# Mutations in a minibinder against a Panicoideae NADPH-dependent 1-acyldihydroxyacetone phosphate reductase

A valine on a β-strand of the target lies where the binder's first strand and its helix converge, and it touches side chains from both. The target is NADPH-dependent 1-acyldihydroxyacetone phosphate reductase from Panicoideae, possibly a single domain of it, and the binder is a 63-residue miniprotein. Every structure described, and every gain, loss or lack of effect, is estimated by computation rather than measured.

Target sequence: MAASRSEERDQNQPVVLVTGCSEGGIGHAMARAFAAAGCAVVATARSRGSMRGLDGDPRFLLLELDVRSDESARAAVADALREHGRIDVLVNNAGVHLVAPLAEVPMESFHQVFDTNVYGAMRLIQSVIPHMMERRKGTIVNVGSITALAPGPWAGVYSASKAALHALSDSLSTSLQG

Starting binder sequence: MRIINLEVLEASPGLIELIAEHMVPFILRVDGSDDDDEDVEEVVDDEDGDNRVRLRFRARAAR

In the starting model, binder Arg2, Ile4 and Leu6 form backbone hydrogen bonds along target Gly138 to Gly144, pairing with the strand that carries this valine, Val141. The binder's helix covers a hydrophobic surface that includes target Ile26, Met30 and Phe34. On the other face of the paired strands, binder Ile3 and Asn5 meet the target helix bearing His166 and Ser169. Each step makes mutations in the binder, starting from the best design so far.

## Step 1: p.Met1Leu/p.Leu9Phe

Binder Met1, nestled among target Ile129, Met132, Gly138, Ile140 and Leu176, becomes leucine, while Leu9, which has no lasting target contact, becomes phenylalanine. The modelled interface deteriorates, and the starting design is retained.

Leu1 no longer reaches target Ile129. Binder Phe9 and Val8 gain contacts with target Ile146, but binder Leu6 loses its packing against Val141. A branched leucine may fit the pocket less well than flexible methionine, although neither mutation is tested alone.

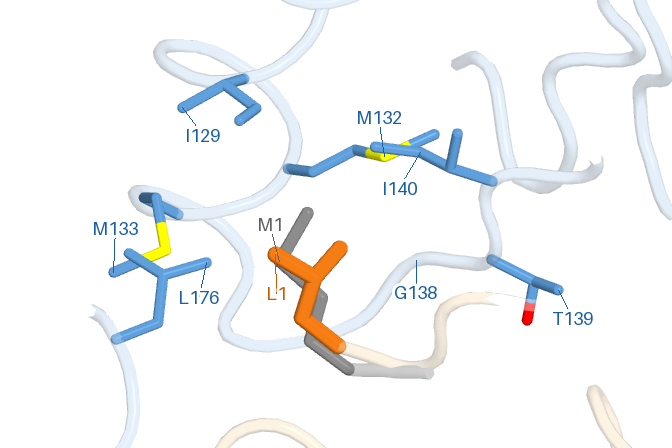
Binder p.Met1Leu beside target Ile129, Met132, Ile140 and Leu176, with the old side chain in gray, the new one in orange and target residues in blue. Dashes in these pictures mark polar contacts in a single prediction; the text goes by what most predictions agree on, which may be fewer bonds.

## Step 2: p.Asn5Glu/p.Glu17Asp

Glutamate replaces binder Asn5, which rests against target His166 and hydrogen-bonds to Ser169. Aspartate replaces binder Glu17, the salt-bridge partner of target Arg32. The modelled interface improves, and both mutations are carried forward.

Glu5 hydrogen-bonds to target His166 and still touches Ser169, while Asp17 preserves the salt bridge. Hydrogen bonds also appear from binder Arg58 to target His166 and from binder Asp31 to target Lys137. Better polar pairing around the histidine plausibly outweighs placing Glu5 near the like charge of target Asp170, but the credit belongs to the pair.

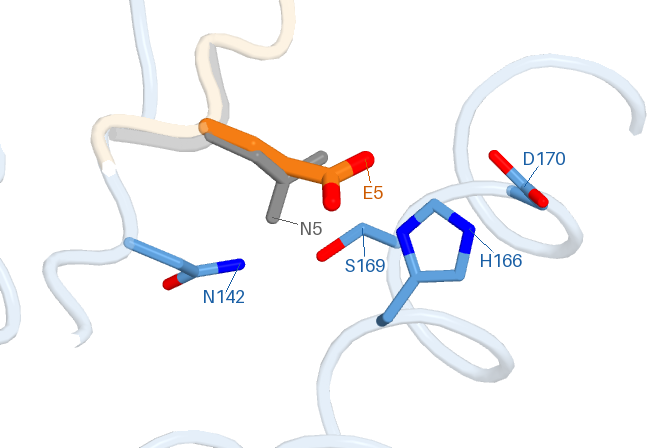
Binder p.Asn5Glu with target Asn142, His166, Ser169 and Asp170.

## Step 3: p.Met1Tyr/p.Ile3Thr

Binder Met1, now against target Met132, Ile140 and Leu176, becomes tyrosine, and Ile3, against target Leu172 and Ser173, becomes threonine. The modelled interface deteriorates sharply, so neither is kept.

Tyr1 finds several neighbours, including target Ile129 and Leu172, but leaves Met132. Thr3 only grazes target Ile140, Ser169 and Ser173. A rigid ring beside a smaller, more polar side chain probably fills this largely apolar region poorly.

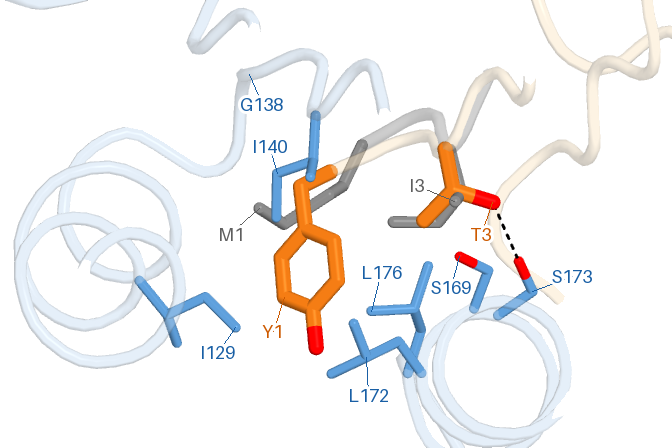
Binder p.Met1Tyr/p.Ile3Thr with target Ile129, Ile140, Leu172, Ser173 and Leu176.

## Step 4: p.Met1Thr/p.Arg63Pro

Threonine takes the place of binder Met1 among target Met132, Ile140 and Leu176. Proline replaces binder Arg63, which only brushes target Leu176 and Gln177. With this pair the modelled interface deteriorates, and both are dropped.

Thr1 keeps target Ile140 and Leu176 but seems too short to reach Met132. Pro63 contacts target Gln177, and binder Arg60 forms a salt bridge with target Asp170, apparently without compensating.

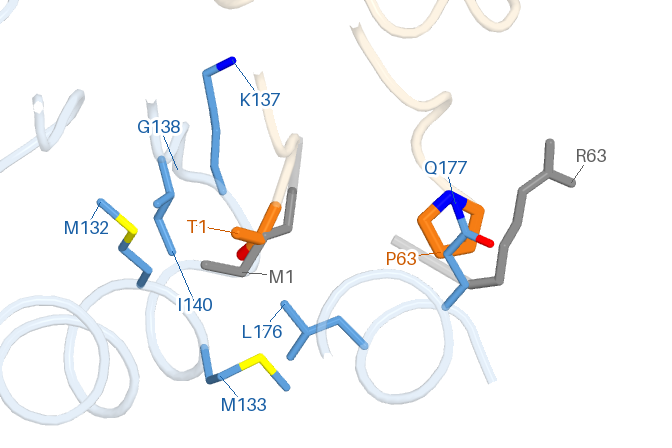
Binder p.Met1Thr/p.Arg63Pro near target Met132, Ile140, Leu176 and Gln177.

## Step 5: p.Val24Ala/p.Ile27Val

Two side chains on the binder's helix are shortened: Val24, which touches target Met30, Ala33 and Phe34, and Ile27, which touches target Phe34 and Val141. The modelled interface holds about level, and the best design so far stands.

Ala24 gives up only target Met30, and Val27 keeps its partners. Binder Arg60 again pairs with target Asp170. The helix may tolerate trimming because target Phe34 stays covered by apolar groups.

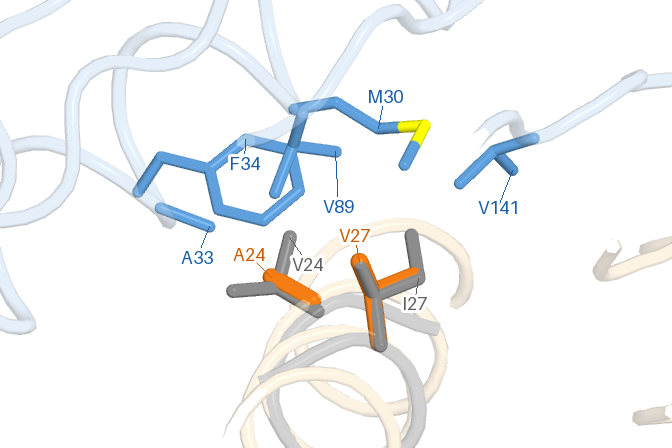
Binder p.Val24Ala/p.Ile27Val with target Met30, Ala33, Phe34 and Val141.

## Step 6: p.Met1Gln/p.Ala61Tyr

Binder Met1, in its pocket of target Met132, Ile140 and Leu176, becomes glutamine, and Ala61, in faint contact with target Ser173, becomes tyrosine. The modelled interface deteriorates, and the pair is set aside.

Gln1 hydrogen-bonds to the backbone of target Met132 and touches Gly138, but loses Ile140 and Leu176. Tyr61 hardly reaches target Gln177, and a salt bridge from binder Asp31 to target Lys137 disappears. Glutamine resembles methionine in length, so its polarity is a plausible cost.

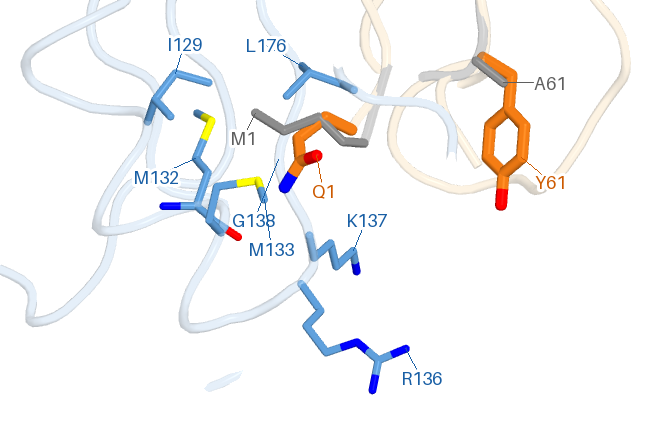
Binder p.Met1Gln/p.Ala61Tyr with target Met132, Lys137, Gly138 and Leu176.

## Step 7: p.Leu6Tyr/p.Arg63Leu

Tyrosine replaces binder Leu6, which lies against target Val141 and pairs with the backbone of Asn142 and Gly144. Leucine replaces binder Arg63, loosely associated with target Leu176 and Gln177. Here the modelled interface deteriorates, leaving the best design so far in place.

Tyr6 keeps the backbone bonds but not the Val141 contact. Leu63 touches target Ile129 and bonds to the backbone of Leu172, while binder Met1 loses target Leu176. Binder Val8 shifts its backbone pairing from target Gly144 to Ser145 and Thr147. Disturbance at either end of the binder's strand could be responsible.

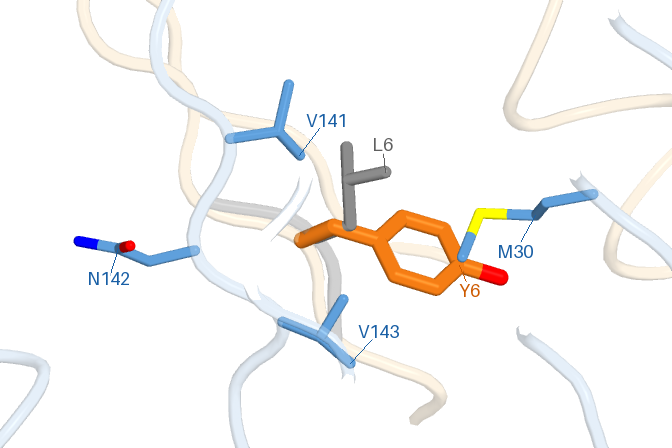
Binder p.Leu6Tyr with target Met30, Val141, Asn142 and Val143.

## Step 8: p.Arg2Lys/p.Ile16Asp

Binder Arg2, whose backbone pairs with target Gly138 and Ile140, becomes lysine. Binder Ile16, against target Gly25 and Ile26, becomes aspartate. Together they improve the modelled interface, and both join the best design so far.

Lys2 retains the pairing and adds packing against target Thr139, while Asp16 has the same neighbours as isoleucine. The added packing may help, as may a carboxylate near the start of a target helix, where negative charge is often favorable. Their shares cannot be separated.

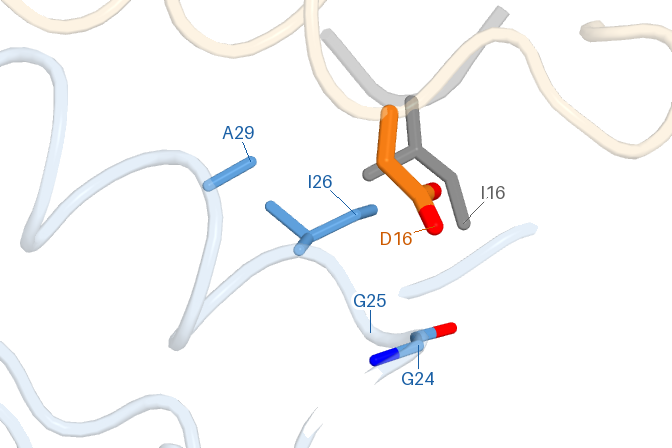
Binder p.Ile16Asp beside target Gly24, Gly25, Ile26 and Ala29.

## Step 9: p.Val8Ile/p.Ala62Val

Isoleucine replaces binder Val8, which is backbone-bonded to target Gly144, and valine replaces Ala62, which skims target Ser173, Leu176 and Gln177. The modelled interface neither improves nor deteriorates appreciably, and neither mutation is adopted.

Ile8 adds packing with target Ile26 and Ser145 and a backbone bond to Ile146. Val62 settles against target Ser173 and Leu176, while binder Ile3 loses target Ile140. The peripheral gains may be offset by this more central loss.

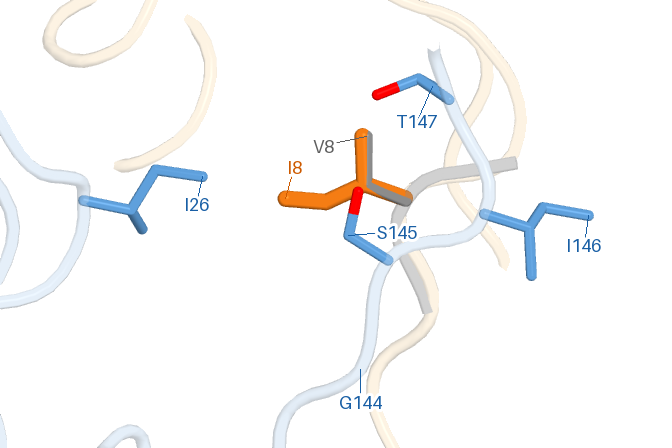
Binder p.Val8Ile with target Ile26, Gly144, Ser145 and Ile146.

## Step 10: p.Val8Ile/p.Val53Gly

Binder Val8, paired with target Gly144, again becomes isoleucine. Binder Val53, on the third strand and without persistent target contact, becomes glycine. This time the modelled interface deteriorates, and the variant is discarded.

Ile8 repeats its contacts from step 9, and Gly53 stays clear of the target. Binder Asp16 moves from target Gly25 and Ile26 to Ala29 and Arg32. Because Ile8 is tolerated in step 9, glycine is the likelier cause, perhaps by loosening the binder's own sheet.

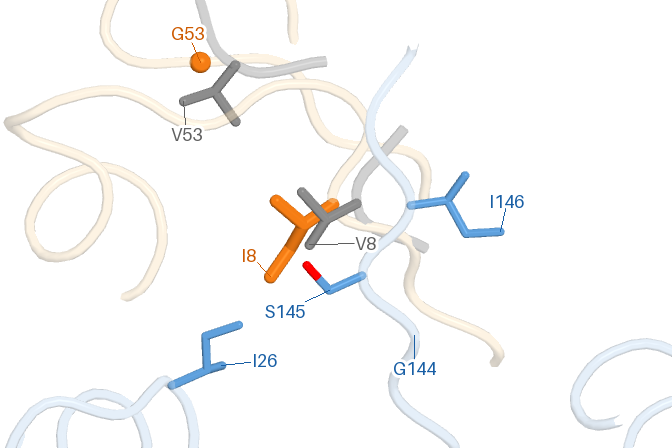
Binder p.Val8Ile/p.Val53Gly with target Ile26, Gly144, Ser145 and Ile146.

## Step 11: p.Asp50Arg/p.Ala62Val

Binder Asp50, a loop residue with no stable target partner, becomes arginine, and Ala62, at the fringe of target Ser173, Leu176 and Gln177, becomes valine. The effect on the modelled interface is about neutral, and the pair is not retained.

Arg50 finds no partner either. Val62 sits more firmly against those same target residues, and binder Ile3 again loses target Ile140. Extra packing near the binder's C-terminus appears to bring little net benefit.

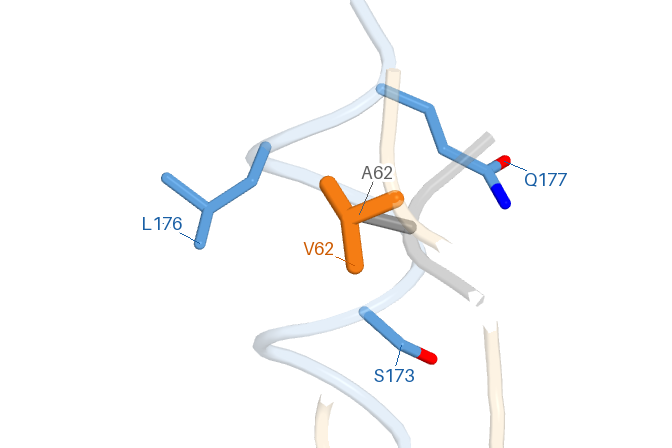
Binder p.Ala62Val beside target Ser173, Leu176 and Gln177.

## Step 12: p.Leu6Ala/p.Asp17Glu

Alanine replaces binder Leu6 next to target Val141, and binder Asp17, salt-bridged to target Arg32, reverts to glutamate. The modelled interface fares much as before, so Leu6 and Asp17 stay.

Ala6 loses target Val141 but keeps the backbone bonds to Asn142 and Gly144. Glu17 keeps the salt bridge and also lies along target Arg32. Backbone pairing thus seems to matter more at position 6 than leucine's bulk, unless Glu17 masks a loss.

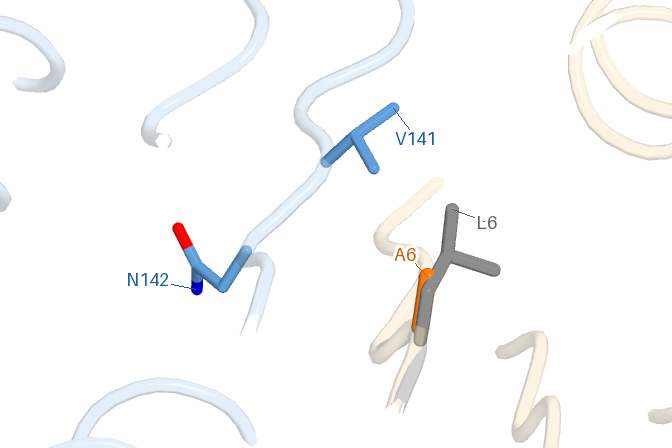
Binder p.Leu6Ala with target Val141 and Asn142.

## Step 13: p.Lys2Tyr/p.Val8Met

Binder Lys2, which touches target Thr139 and pairs with Gly138 and Ile140, becomes tyrosine. Binder Val8, paired with target Gly144, becomes methionine. The modelled interface deteriorates severely, and both are rejected.

The variant cannot be placed reliably on the target, so no contacts explain the result. Altering both ends of the pairing strand may upset its alignment.

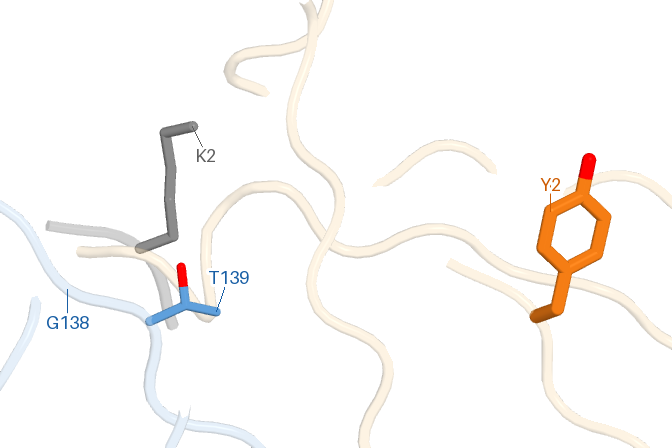
Binder p.Lys2Tyr, superimposed on the earlier design's pose, near target Gly138 and Thr139.

## Step 14: p.Ile4Pro/p.Glu7Phe

Proline replaces binder Ile4, which contacts target Thr139 and Val141 and pairs with Ile140 and Asn142. Phenylalanine replaces binder Glu7, which just reaches target Gly144. A large deterioration of the modelled interface follows, and neither is kept.

No dependable binding arrangement emerges. Proline is the stronger suspect, since it lacks the amide hydrogen needed for pairing in the middle of the strand.

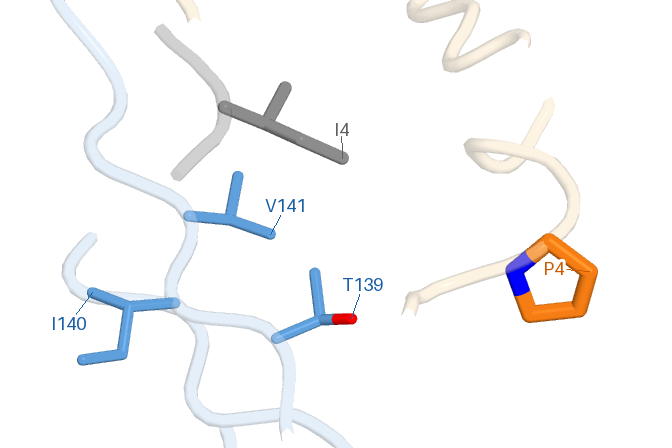
Binder p.Ile4Pro, overlaid on the earlier design's pose, with target Thr139, Ile140 and Val141.

## Step 15: p.Leu6His/p.Asp31Lys

Binder Leu6, against target Val141 and paired with Asn142 and Gly144, becomes histidine. Binder Asp31, which touches target Val89 and hydrogen-bonds to Thr139, becomes lysine. The modelled interface deteriorates markedly, and the best design so far is unchanged.

His6 retains only the bond to target Gly144. Lys31 leaves target Thr139 and lies against Pro14, Asp88 and Val89. Frayed strand pairing and loss of the helix's polar anchor may both contribute.

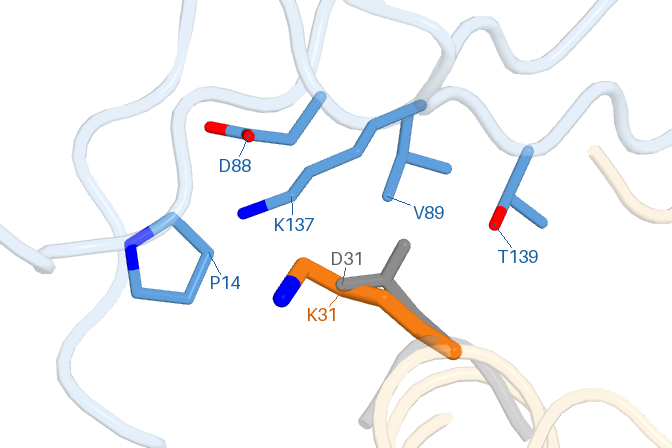
Binder p.Asp31Lys among target Pro14, Asp88, Val89, Lys137 and Thr139.

## Step 16: p.Leu6Ser/p.Asp16Leu

Serine replaces binder Leu6 beside target Val141, and leucine replaces binder Asp16 beside target Gly25 and Ile26. The modelled interface deteriorates greatly, and the variant goes no further.

Its position is too uncertain to assign contacts. Since alanine is tolerated at position 6, small size alone is an unlikely cause. Serine's polarity or removal of the Asp16 charge is more plausible.

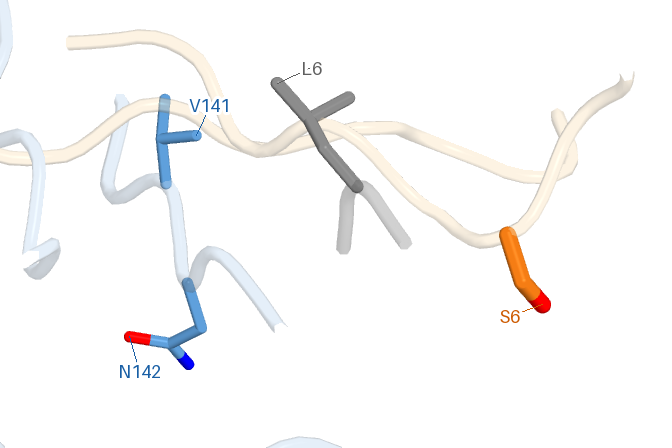
Binder p.Leu6Ser, placed in the earlier design's pose, with target Val141 and Asn142.

## Step 17: p.Glu5Phe/p.Leu6Tyr

Aromatic residues replace binder Glu5, which hydrogen-bonds to target His166 and touches Ser169, and binder Leu6, which touches target Val141. The modelled interface deteriorates steeply, and neither mutation is taken up.

Phe5 contacts target Asn142, Leu165, His166 and Ser169 but cannot supply the hydrogen bond. Tyr6 keeps its backbone pairing and again loses target Val141. Broader packing probably cannot replace the polar contact, though tyrosine may carry its own cost.

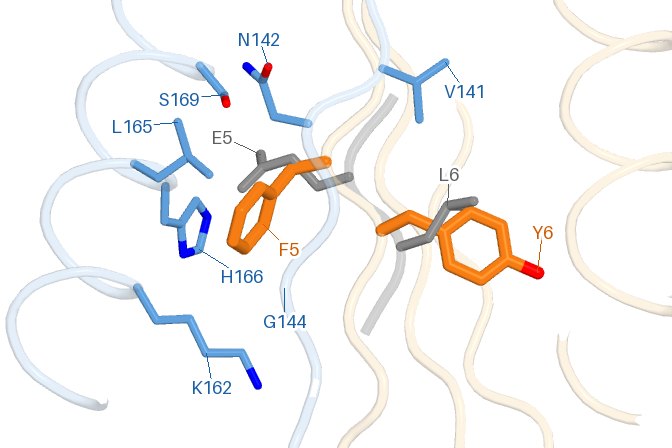
Binder p.Glu5Phe/p.Leu6Tyr with target Val141, Asn142, Leu165, His166 and Ser169.

## The design carrying p.Arg2Lys/p.Asn5Glu/p.Ile16Asp/p.Glu17Asp

The best design overall combines the mutations of steps 2 and 8. Its modelled interface improves on that of the starting design and is predicted with confidence.

Final binder sequence: MKIIELEVLEASPGLDDLIAEHMVPFILRVDGSDDDDEDVEEVVDDEDGDNRVRLRFRARAAR

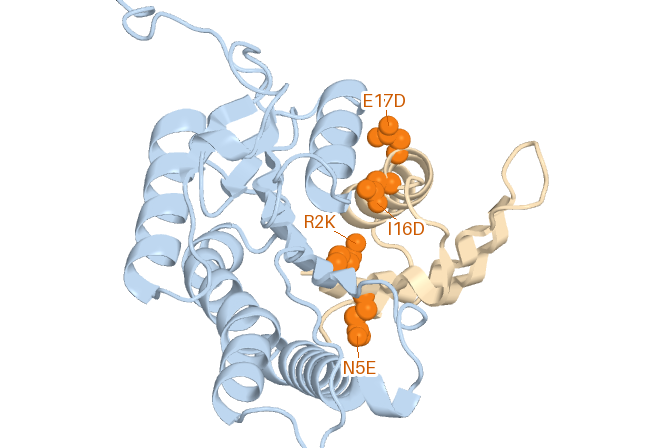
The whole final complex, with the target in pale blue, the binder in pale orange and side chains that differ from the start as orange spheres.

The predictions favor a binder strand whose positions 2, 4 and 6 pair with the target backbone from Gly138 to Gly144. Along it they favor flexible, apolar methionine at position 1, lysine at 2, isoleucine at 3 and 4, a hydrogen-bonding glutamate at 5 facing target His166, and an aliphatic residue at 6, where alanine appears sufficient.

On the binder's helix, the favored design presents apolar side chains at positions 19, 20, 23, 24, 27 and 28 to the target surface around Ile26, Met30 and Phe34, with some trimming tolerated at 24 and 27. Acidic residues flank this patch: Asp16 by target Gly25, aspartate or glutamate at 17 for target Arg32, and Asp31 for target Thr139.

Because mutations come in pairs, preferences at single positions remain inferences. With that limit, the predictions disfavor replacing binder Met1, putting proline in the pairing strand, placing aromatic residues at 2, 5 or 6 or polar ones at 3 or 6, reversing the charge at 31, and introducing glycine at 53. Added packing at the binder's C-terminus brings no predicted advantage.